Sequence changes in a minibinder against a DUF1579 domain-containing protein

Target sequence: MADTPSASRILESDAGTWDVEVEVRPIPGAAPQKSSGVSVNRIVGGRWLVSDFKNETSGFEGHGVYGWDATKGKYTGVWVDAMRSFLAVAEGDYDDATATMTLAAEAQLPDRVLRWREVTERLDEDTRVYRSIFVLPDGGEFETMTATYRRRRG

Starting binder sequence: MEYELNKKQKEELKEFVAELAEELGVDFDEELNPENLDIDDPDFPNKVYRIFKRMGFAGYEAALDFLASL

Backbone model:
Amino acid sequence: MADTPSASRILESDAGTWDVEVEVRPIPGAAPQKSSGVSVNRIVGGRWLVSDFKNETSGFEGHGVYGWDATKGKYTGVWVDAMRSFLAVAEGDYDDATATMTLAAEAQLPDRVLRWREVTERLDEDTRVYRSIFVLPDGGEFETMTATYRRRRG
Amino acid sequence: MEYELNKKQKEELKEFVAELAEELGVDFDEELNPENLDIDDPDFPNKVYRIFKRMGFAGYEAALDFLASL
Repeated sequence: MADTPSASRILESDAGTWDVEVEVRPIPGAAPQKSSGVSVNRIVGGRWLVSDFKNETSGFEGHGVYGWDATKGKYTGVWVDAMRSFLAVAEGDYDDATATMTLAAEAQLPDRVLRWREVTERLDEDTRVYRSIFVLPDGGEFETMTATYRRRRG
Repeated sequence: MEYELNKKQKEELKEFVAELAEELGVDFDEELNPENLDIDDPDFPNKVYRIFKRMGFAGYEAALDFLASL
């Protein structure tokens, strides 16, 4: 049962340079803070998407590495940035019917685990909408970030 | 659908941010003094955010720590 790995095509579709519009809410009830940046995404070894993000408004910098883990049958990834002292790890699935990647992410804090979901909808070949949703210990959910990616042409 | 802090959580947040501000020795004007925050003020969440922002990196990590404790 050999087939072309659809995971590689999904990750390859994210390659390129993207203009990003970001909205962040650091706590519930606060007004969104808007900013913009650039994500440069490239494929390494035909299987790893390496994402380099820089926020042009604030100077924030972040880096991600994402791939398909055939043993788990899941997408996996890691993220680091200039604002945090912890490593984020993530894993999840792509839904062909909705064109949506959903990753469950975690970071280990000194005395607890921070959990959130990263949901990326592919609106078309040149547009992605990214949402980060914190999963609170009381079972509530708090959407802390939305990022709209538009592929740069030219 | 938006998560909202209840009154008890707002009181805990106010107490948390005031204790952190004292520990870090951060100066505030009267409007942003953590001890003067009114949890019933519609602007309470924005004022707390501005206090964390004044604390820089420590404020950002403290805000995450608070969320993770809910």

All structures and binding outcomes here were computed, and none was measured in an experiment.

1. The first trial changed binder tyrosine 3 to histidine, asparagine 46 to leucine and leucine 70 to phenylalanine. Tyr3 had rested among target Pro28, Leu136, Gly140 and Phe142 and hydrogen-bonded to Asp138. Asn46 had hydrogen-bonded to the target's Ala31 backbone, and Leu70 had touched target Leu136. Predicted affinity was much lower, so the starting design remained the parent sequence. No reliable binding position emerged, possibly in part because leucine cannot make a side-chain hydrogen bond.

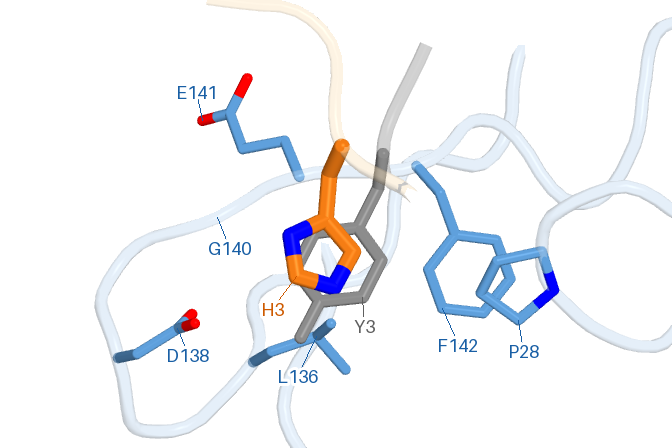
Tyrosine 3 to histidine near target Pro28, Asp138 and Phe142, with the old side chain gray, the new one orange and target residues blue. These views use one predicted model apiece and draw its polar contacts as dashes; the description keeps to bonds found in a majority of the models.

2. Phenylalanine 66 to tryptophan altered a residue in the binder's third helix that had no consistent target contact. Predicted affinity was higher, and the change entered the parent sequence. Trp66 lay against target Ile27 and Pro28, suggesting that its larger ring reached a nonpolar loop that phenylalanine had missed. Binder Asp65 also no longer sat near the like-charged target Asp111.

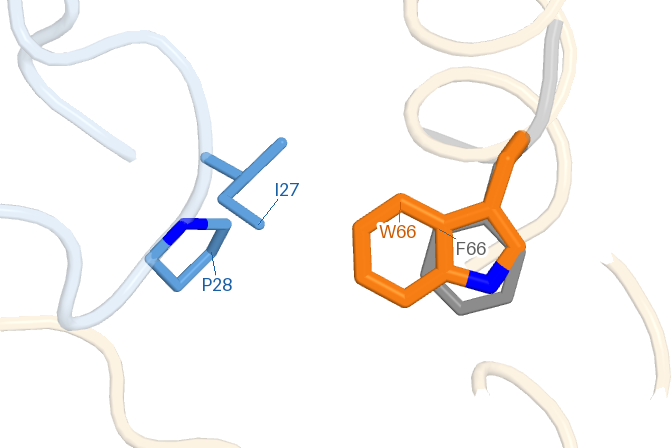
Phenylalanine 66 to tryptophan beside target Ile27 and Pro28.

3. Alanine 68 to glutamate replaced a third-helix residue that had leaned on target Arg112. With predicted affinity much lower, the change was dropped. Glu68 formed a salt bridge with target Arg84 but also pressed against Leu114 and Phe134, while binder Trp66 lost target Pro28. Placing a charge against hydrophobic side chains probably cost more than the salt bridge returned.

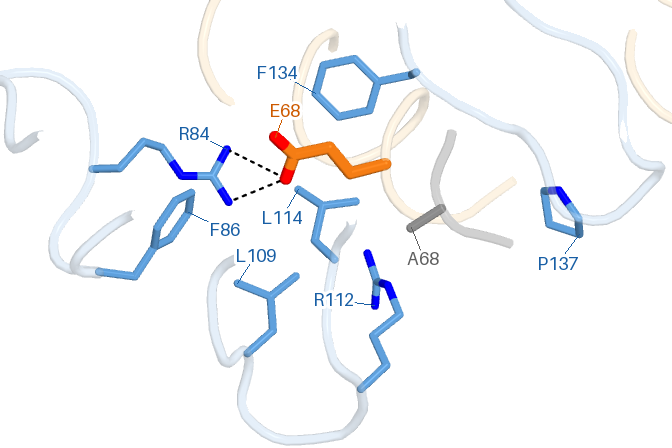
Alanine 68 to glutamate with target Arg84, Arg112, Leu114 and Phe134.

4. This trial combined valine 48 to tryptophan, glutamate 61 to aspartate and leucine 70 to asparagine. Val48, in the second helix, had contacted target Ile27, Glu61 had grazed target Ser85, and Leu70 had met target Leu136. Predicted affinity came out far lower, and the parent sequence stood. The variant could not be placed confidently, so crowding by Trp48 was only a possible explanation.

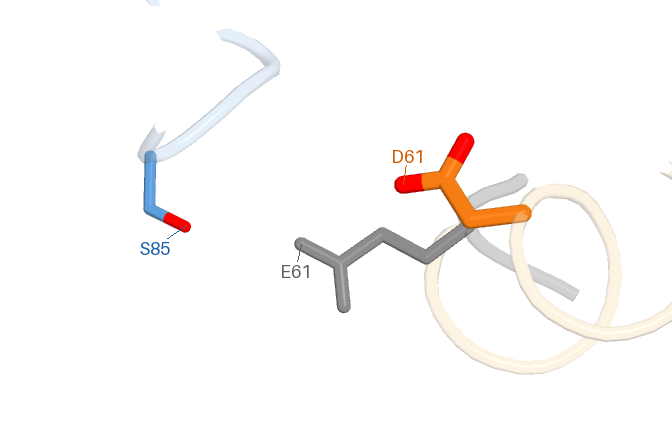
Glutamate 61 to aspartate near target Ser85, overlaid on the parent's pose.

5. Next came leucine 5 to methionine, asparagine 46 to arginine and leucine 64 to methionine. On the target, the old residues had engaged Pro28, the Ala31 backbone, and Phe86 with Phe134, respectively. The variant had much lower predicted affinity and was discarded. Its binding mode was uncertain, although long arginine might have suited the backbone hydrogen bond poorly.

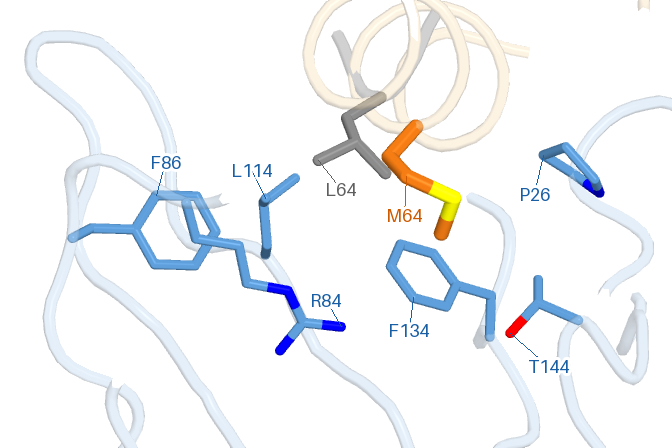
Leucine 64 to methionine near target Phe86, Leu114 and Phe134.

6. Asparagine 46 to phenylalanine was tried with tyrosine 49 to isoleucine and tyrosine 60 to glutamine. Asn46 had bonded to target Ala31, Tyr49 had covered target Pro26 and Gln33, and Tyr60 had touched target Met83 and hydrogen-bonded to Arg84. Predicted affinity was far lower, and nothing was kept. Without a dependable complex, the loss of aromatic surface could not be separated from the loss of hydrogen-bonding groups.

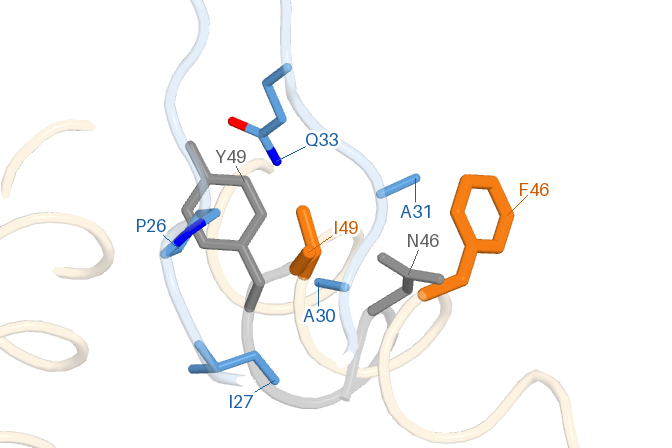
Tyrosine 49 to isoleucine and asparagine 46 to phenylalanine near target Pro26, Ala31 and Gln33.

7. The changes were tyrosine 3 to histidine, leucine 13 to phenylalanine and leucine 64 to phenylalanine. Tyr3 had spanned the target loops carrying Pro28 and Asp138, first-helix Leu13 had brushed target Ile27, and Leu64 had contacted target Phe86 and Phe134. Much lower predicted affinity left the parent sequence in place. No convincing pose was found, so the contacts offered no explanation.

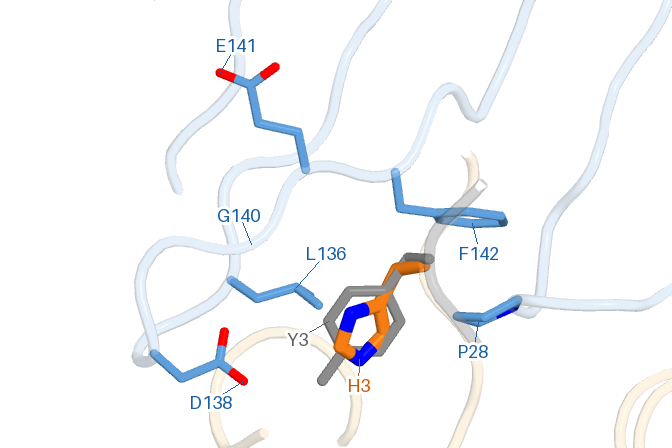
Tyrosine 3 to histidine among target Pro28, Leu136, Asp138 and Phe142.

8. Leucine 5 to glutamate, tyrosine 49 to asparagine and leucine 70 to tyrosine were made together. Leu5 had touched target Pro28, Tyr49 target Pro26 and Gln33, and Leu70 target Leu136. Predicted affinity was far lower, and the set was dropped. The binder's placement was unresolved, but glutamate and asparagine were plausibly poor partners for the target's nonpolar proline rings.

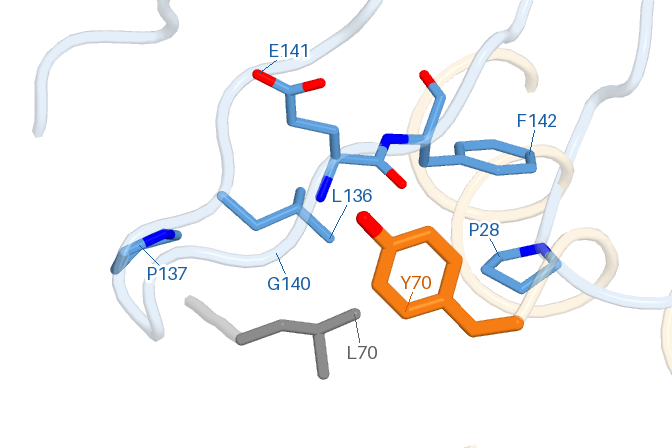
Leucine 70 to tyrosine near target Leu136 and Pro137, overlaid on the parent's pose.

9. This trial changed tyrosine 3 to arginine, leucine 64 to serine and leucine 70 to tryptophan. Their target partners had included Asp138, the Phe86 and Phe134 pair, and Leu136, respectively. Predicted affinity was lower, so the parent sequence was retained. Arg3 kept much of the old packing and formed a salt bridge with target Asp138, Ser64 hydrogen-bonded to target Arg84, and Trp70 covered target Leu136 and Pro137. These gains may not have offset losing Leu64's hydrophobic contacts and the salt bridge from binder Asp65 to target Arg112.

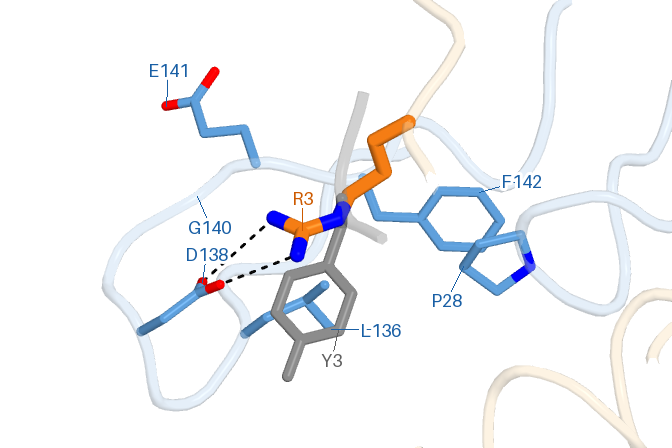
Tyrosine 3 to arginine near target Pro28, Asp138 and Phe142.

10. Methionine 1 to glycine and glutamine 9 to glutamate accompanied tyrosine 60 to leucine. Met1 had lacked a stable contact, Gln9 had skimmed target Asp138, and Tyr60 had engaged target Met83 and Arg84. The result was much lower predicted affinity, and none was adopted. Gly1 grazed target Glu141, Glu9 had no lasting contact, and Leu60 kept only target Met83. Binder Tyr3 lost its hold on target Asp138 and Gly140, and binder Asp65 again approached target Asp111, either of which could have contributed.

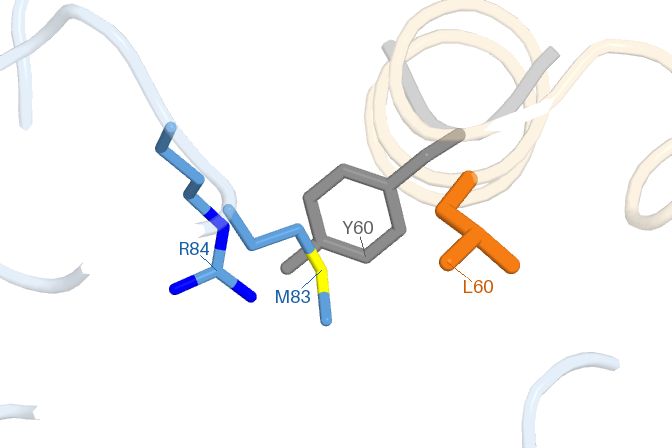
Tyrosine 60 to leucine beside target Met83 and Arg84.

11. Tyrosine 3 to arginine was combined with asparagine 46 to isoleucine and alanine 68 to glutamine. Tyr3 and Asn46 had hydrogen-bonded to target Asp138 and Ala31, and Ala68 had touched target Arg112. Predicted affinity was much lower, and the parent sequence stayed. The model gave no trustworthy pose, as with each earlier replacement of Asn46, although that position was never changed alone.

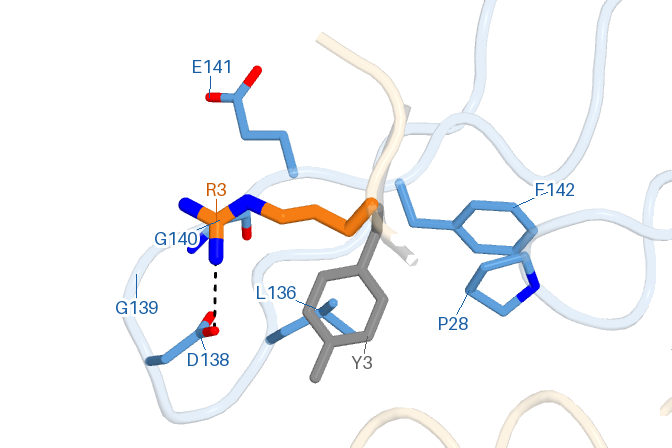
Tyrosine 3 to arginine with target Leu136, Asp138, Gly140 and Phe142.

12. Here the changes were leucine 13 to histidine, tyrosine 49 to histidine and leucine 64 to tryptophan. Leu13 had just reached target Ile27, Tyr49 had met target Pro26 and Gln33, and Leu64 target Phe86 and Phe134. The set was discarded for far lower predicted affinity. His13 settled against target Ile27, His49 added target Ala30 and a hydrogen bond to the Ala31 backbone, and Trp64 contacted target Val24, Pro26, Phe134 and Thr144. However, the binder shifted and its Trp66 left target Ile27 and Pro28, which likely outweighed the additions.

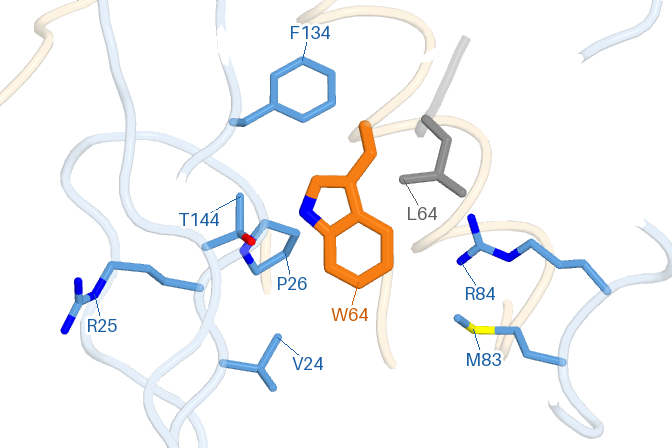
Leucine 64 to tryptophan near target Val24, Pro26, Phe134 and Thr144.

13. Glutamate 11 to lysine, glutamate 61 to glutamine and aspartate 65 to glutamine made the binder less negative. Glu11 had no regular target contact, Glu61 had brushed target Ser85, and Asp65 had formed a salt bridge with target Arg112. Predicted affinity was higher, and all three joined the parent sequence. Lys11 stayed off the interface, Gln61 lightly touched target Met83 through Phe86, and Gln65 grazed target Leu109, Pro110 and Arg112. These contacts did not explain the gain, though less negative charge near target Asp111 might have helped.

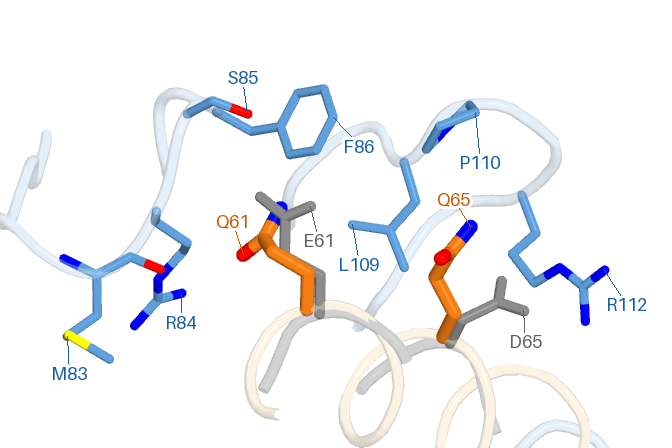
Glutamate 61 to glutamine and aspartate 65 to glutamine near target Met83, Ser85 and Arg112.

14. Alanine 68 to glutamate was tried on the new parent sequence, where Ala68 still touched target Arg112. Predicted affinity was much lower, and alanine was retained. Glu68 again lay against target Leu114 and Phe134, while binder Trp66 lost target Pro28 and binder Leu67 lost target Phe134. As in trial 3, this suggested a penalty for putting charge on that hydrophobic patch.

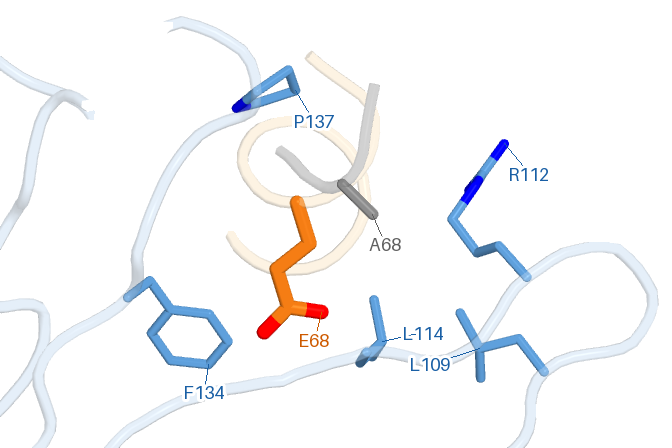
Alanine 68 to glutamate near target Arg112, Leu114 and Phe134.

15. This trial combined leucine 5 to methionine, glycine 59 to alanine and alanine 68 to glutamate. Leu5 had rested on target Pro28, Gly59 had no persistent contact, and Ala68 had met target Arg112. Higher predicted affinity made this variant the parent sequence. Met5 only skimmed target Pro28, but Ala59 fitted against target Val24 and Gln33. The binder shifted, bringing its Tyr60 onto target Met145 and its Gln61 onto target Met83. Glu68 sat near target Asp111, a like charge, but clear of the hydrophobic patch. The new pose may have made glutamate tolerable, although no single change could be credited.

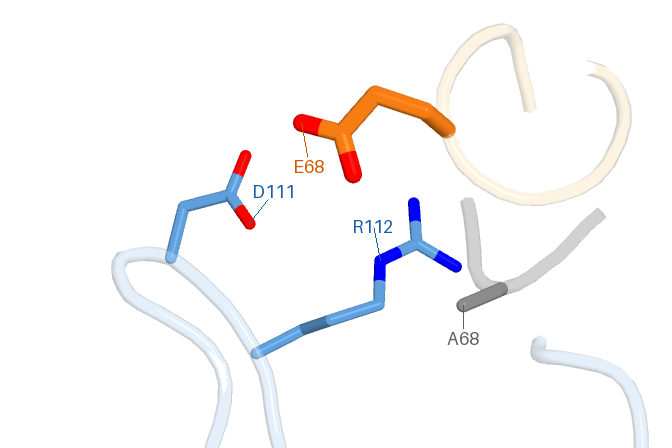
Alanine 68 to glutamate near target Asp111 and Arg112, with the earlier binder overlaid on the variant's pose.

16. Proline 45 to leucine, asparagine 46 to histidine and alanine 59 to valine followed. Pro45 had contacted target Gly29 and Ala30, Asn46 target Ala30 and Ala31, and Ala59 target Val24 and Gln33. Predicted affinity was far lower, leaving the parent sequence unchanged. No credible complex emerged, perhaps because these close contacts left little room for larger side chains.

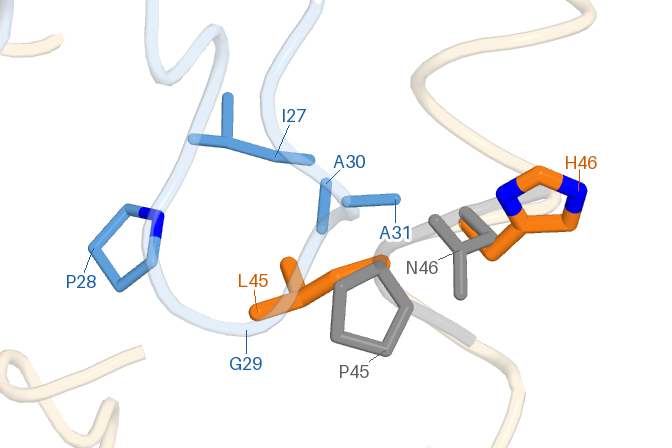
Proline 45 to leucine and asparagine 46 to histidine near target Gly29, Ala30 and Ala31, overlaid on the parent's pose.

The best design came from trial 15 and carried Met5, Lys11, Ala59, Gln61, Gln65, Trp66 and Glu68. Its interface was confidently modelled, and its predicted affinity was much higher than the starting binder's.

Final sequence: MEYEMNKKQKKELKEFVAELAEELGVDFDEELNPENLDIDDPDFPNKVYRIFKRMGFAAYQAALQWLESL

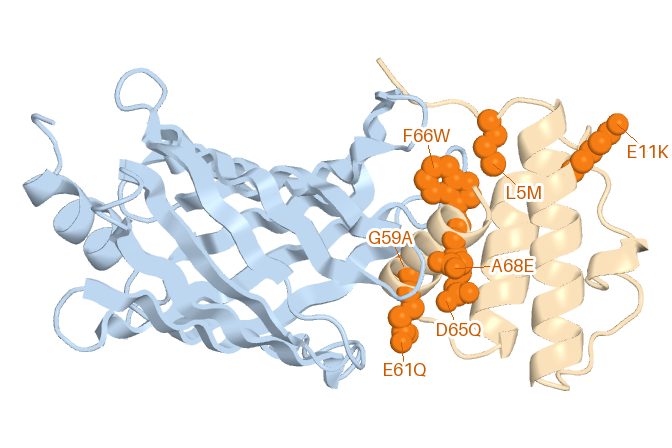
The final complex, with the target pale blue, the binder pale orange and side chains that differ from the start as orange spheres.

The predictions favored a binder that covered the target's nonpolar loop from Pro26 to Ala31 and the nearby Phe134, Leu136 and Phe142. The clearest evidence was for a large aromatic at binder position 66, where tryptophan helped on its own. The binder also used aromatic Tyr3, which hydrogen-bonded to target Asp138, and the short amide of Asn46, which bonded to the target's Ala31 backbone. Binder Pro45, Val48, Tyr49, Tyr60, Leu64 and Leu67 supplied nonpolar or aromatic packing, with small side chains at Ala59 and Ala63. Neutral glutamines were favored at positions 61 and 65, together with Lys11. Support for these other positions came only from contacts or grouped changes.

The predictions disfavored charge against target Leu114 and Phe134, variants that drew binder Trp66 off target Pro28, and most attempts to replace several interface residues at once. New salt bridges and hydrogen bonds did not ensure higher predicted affinity, and binder Glu68 was tolerated only alongside other changes, in a shifted pose.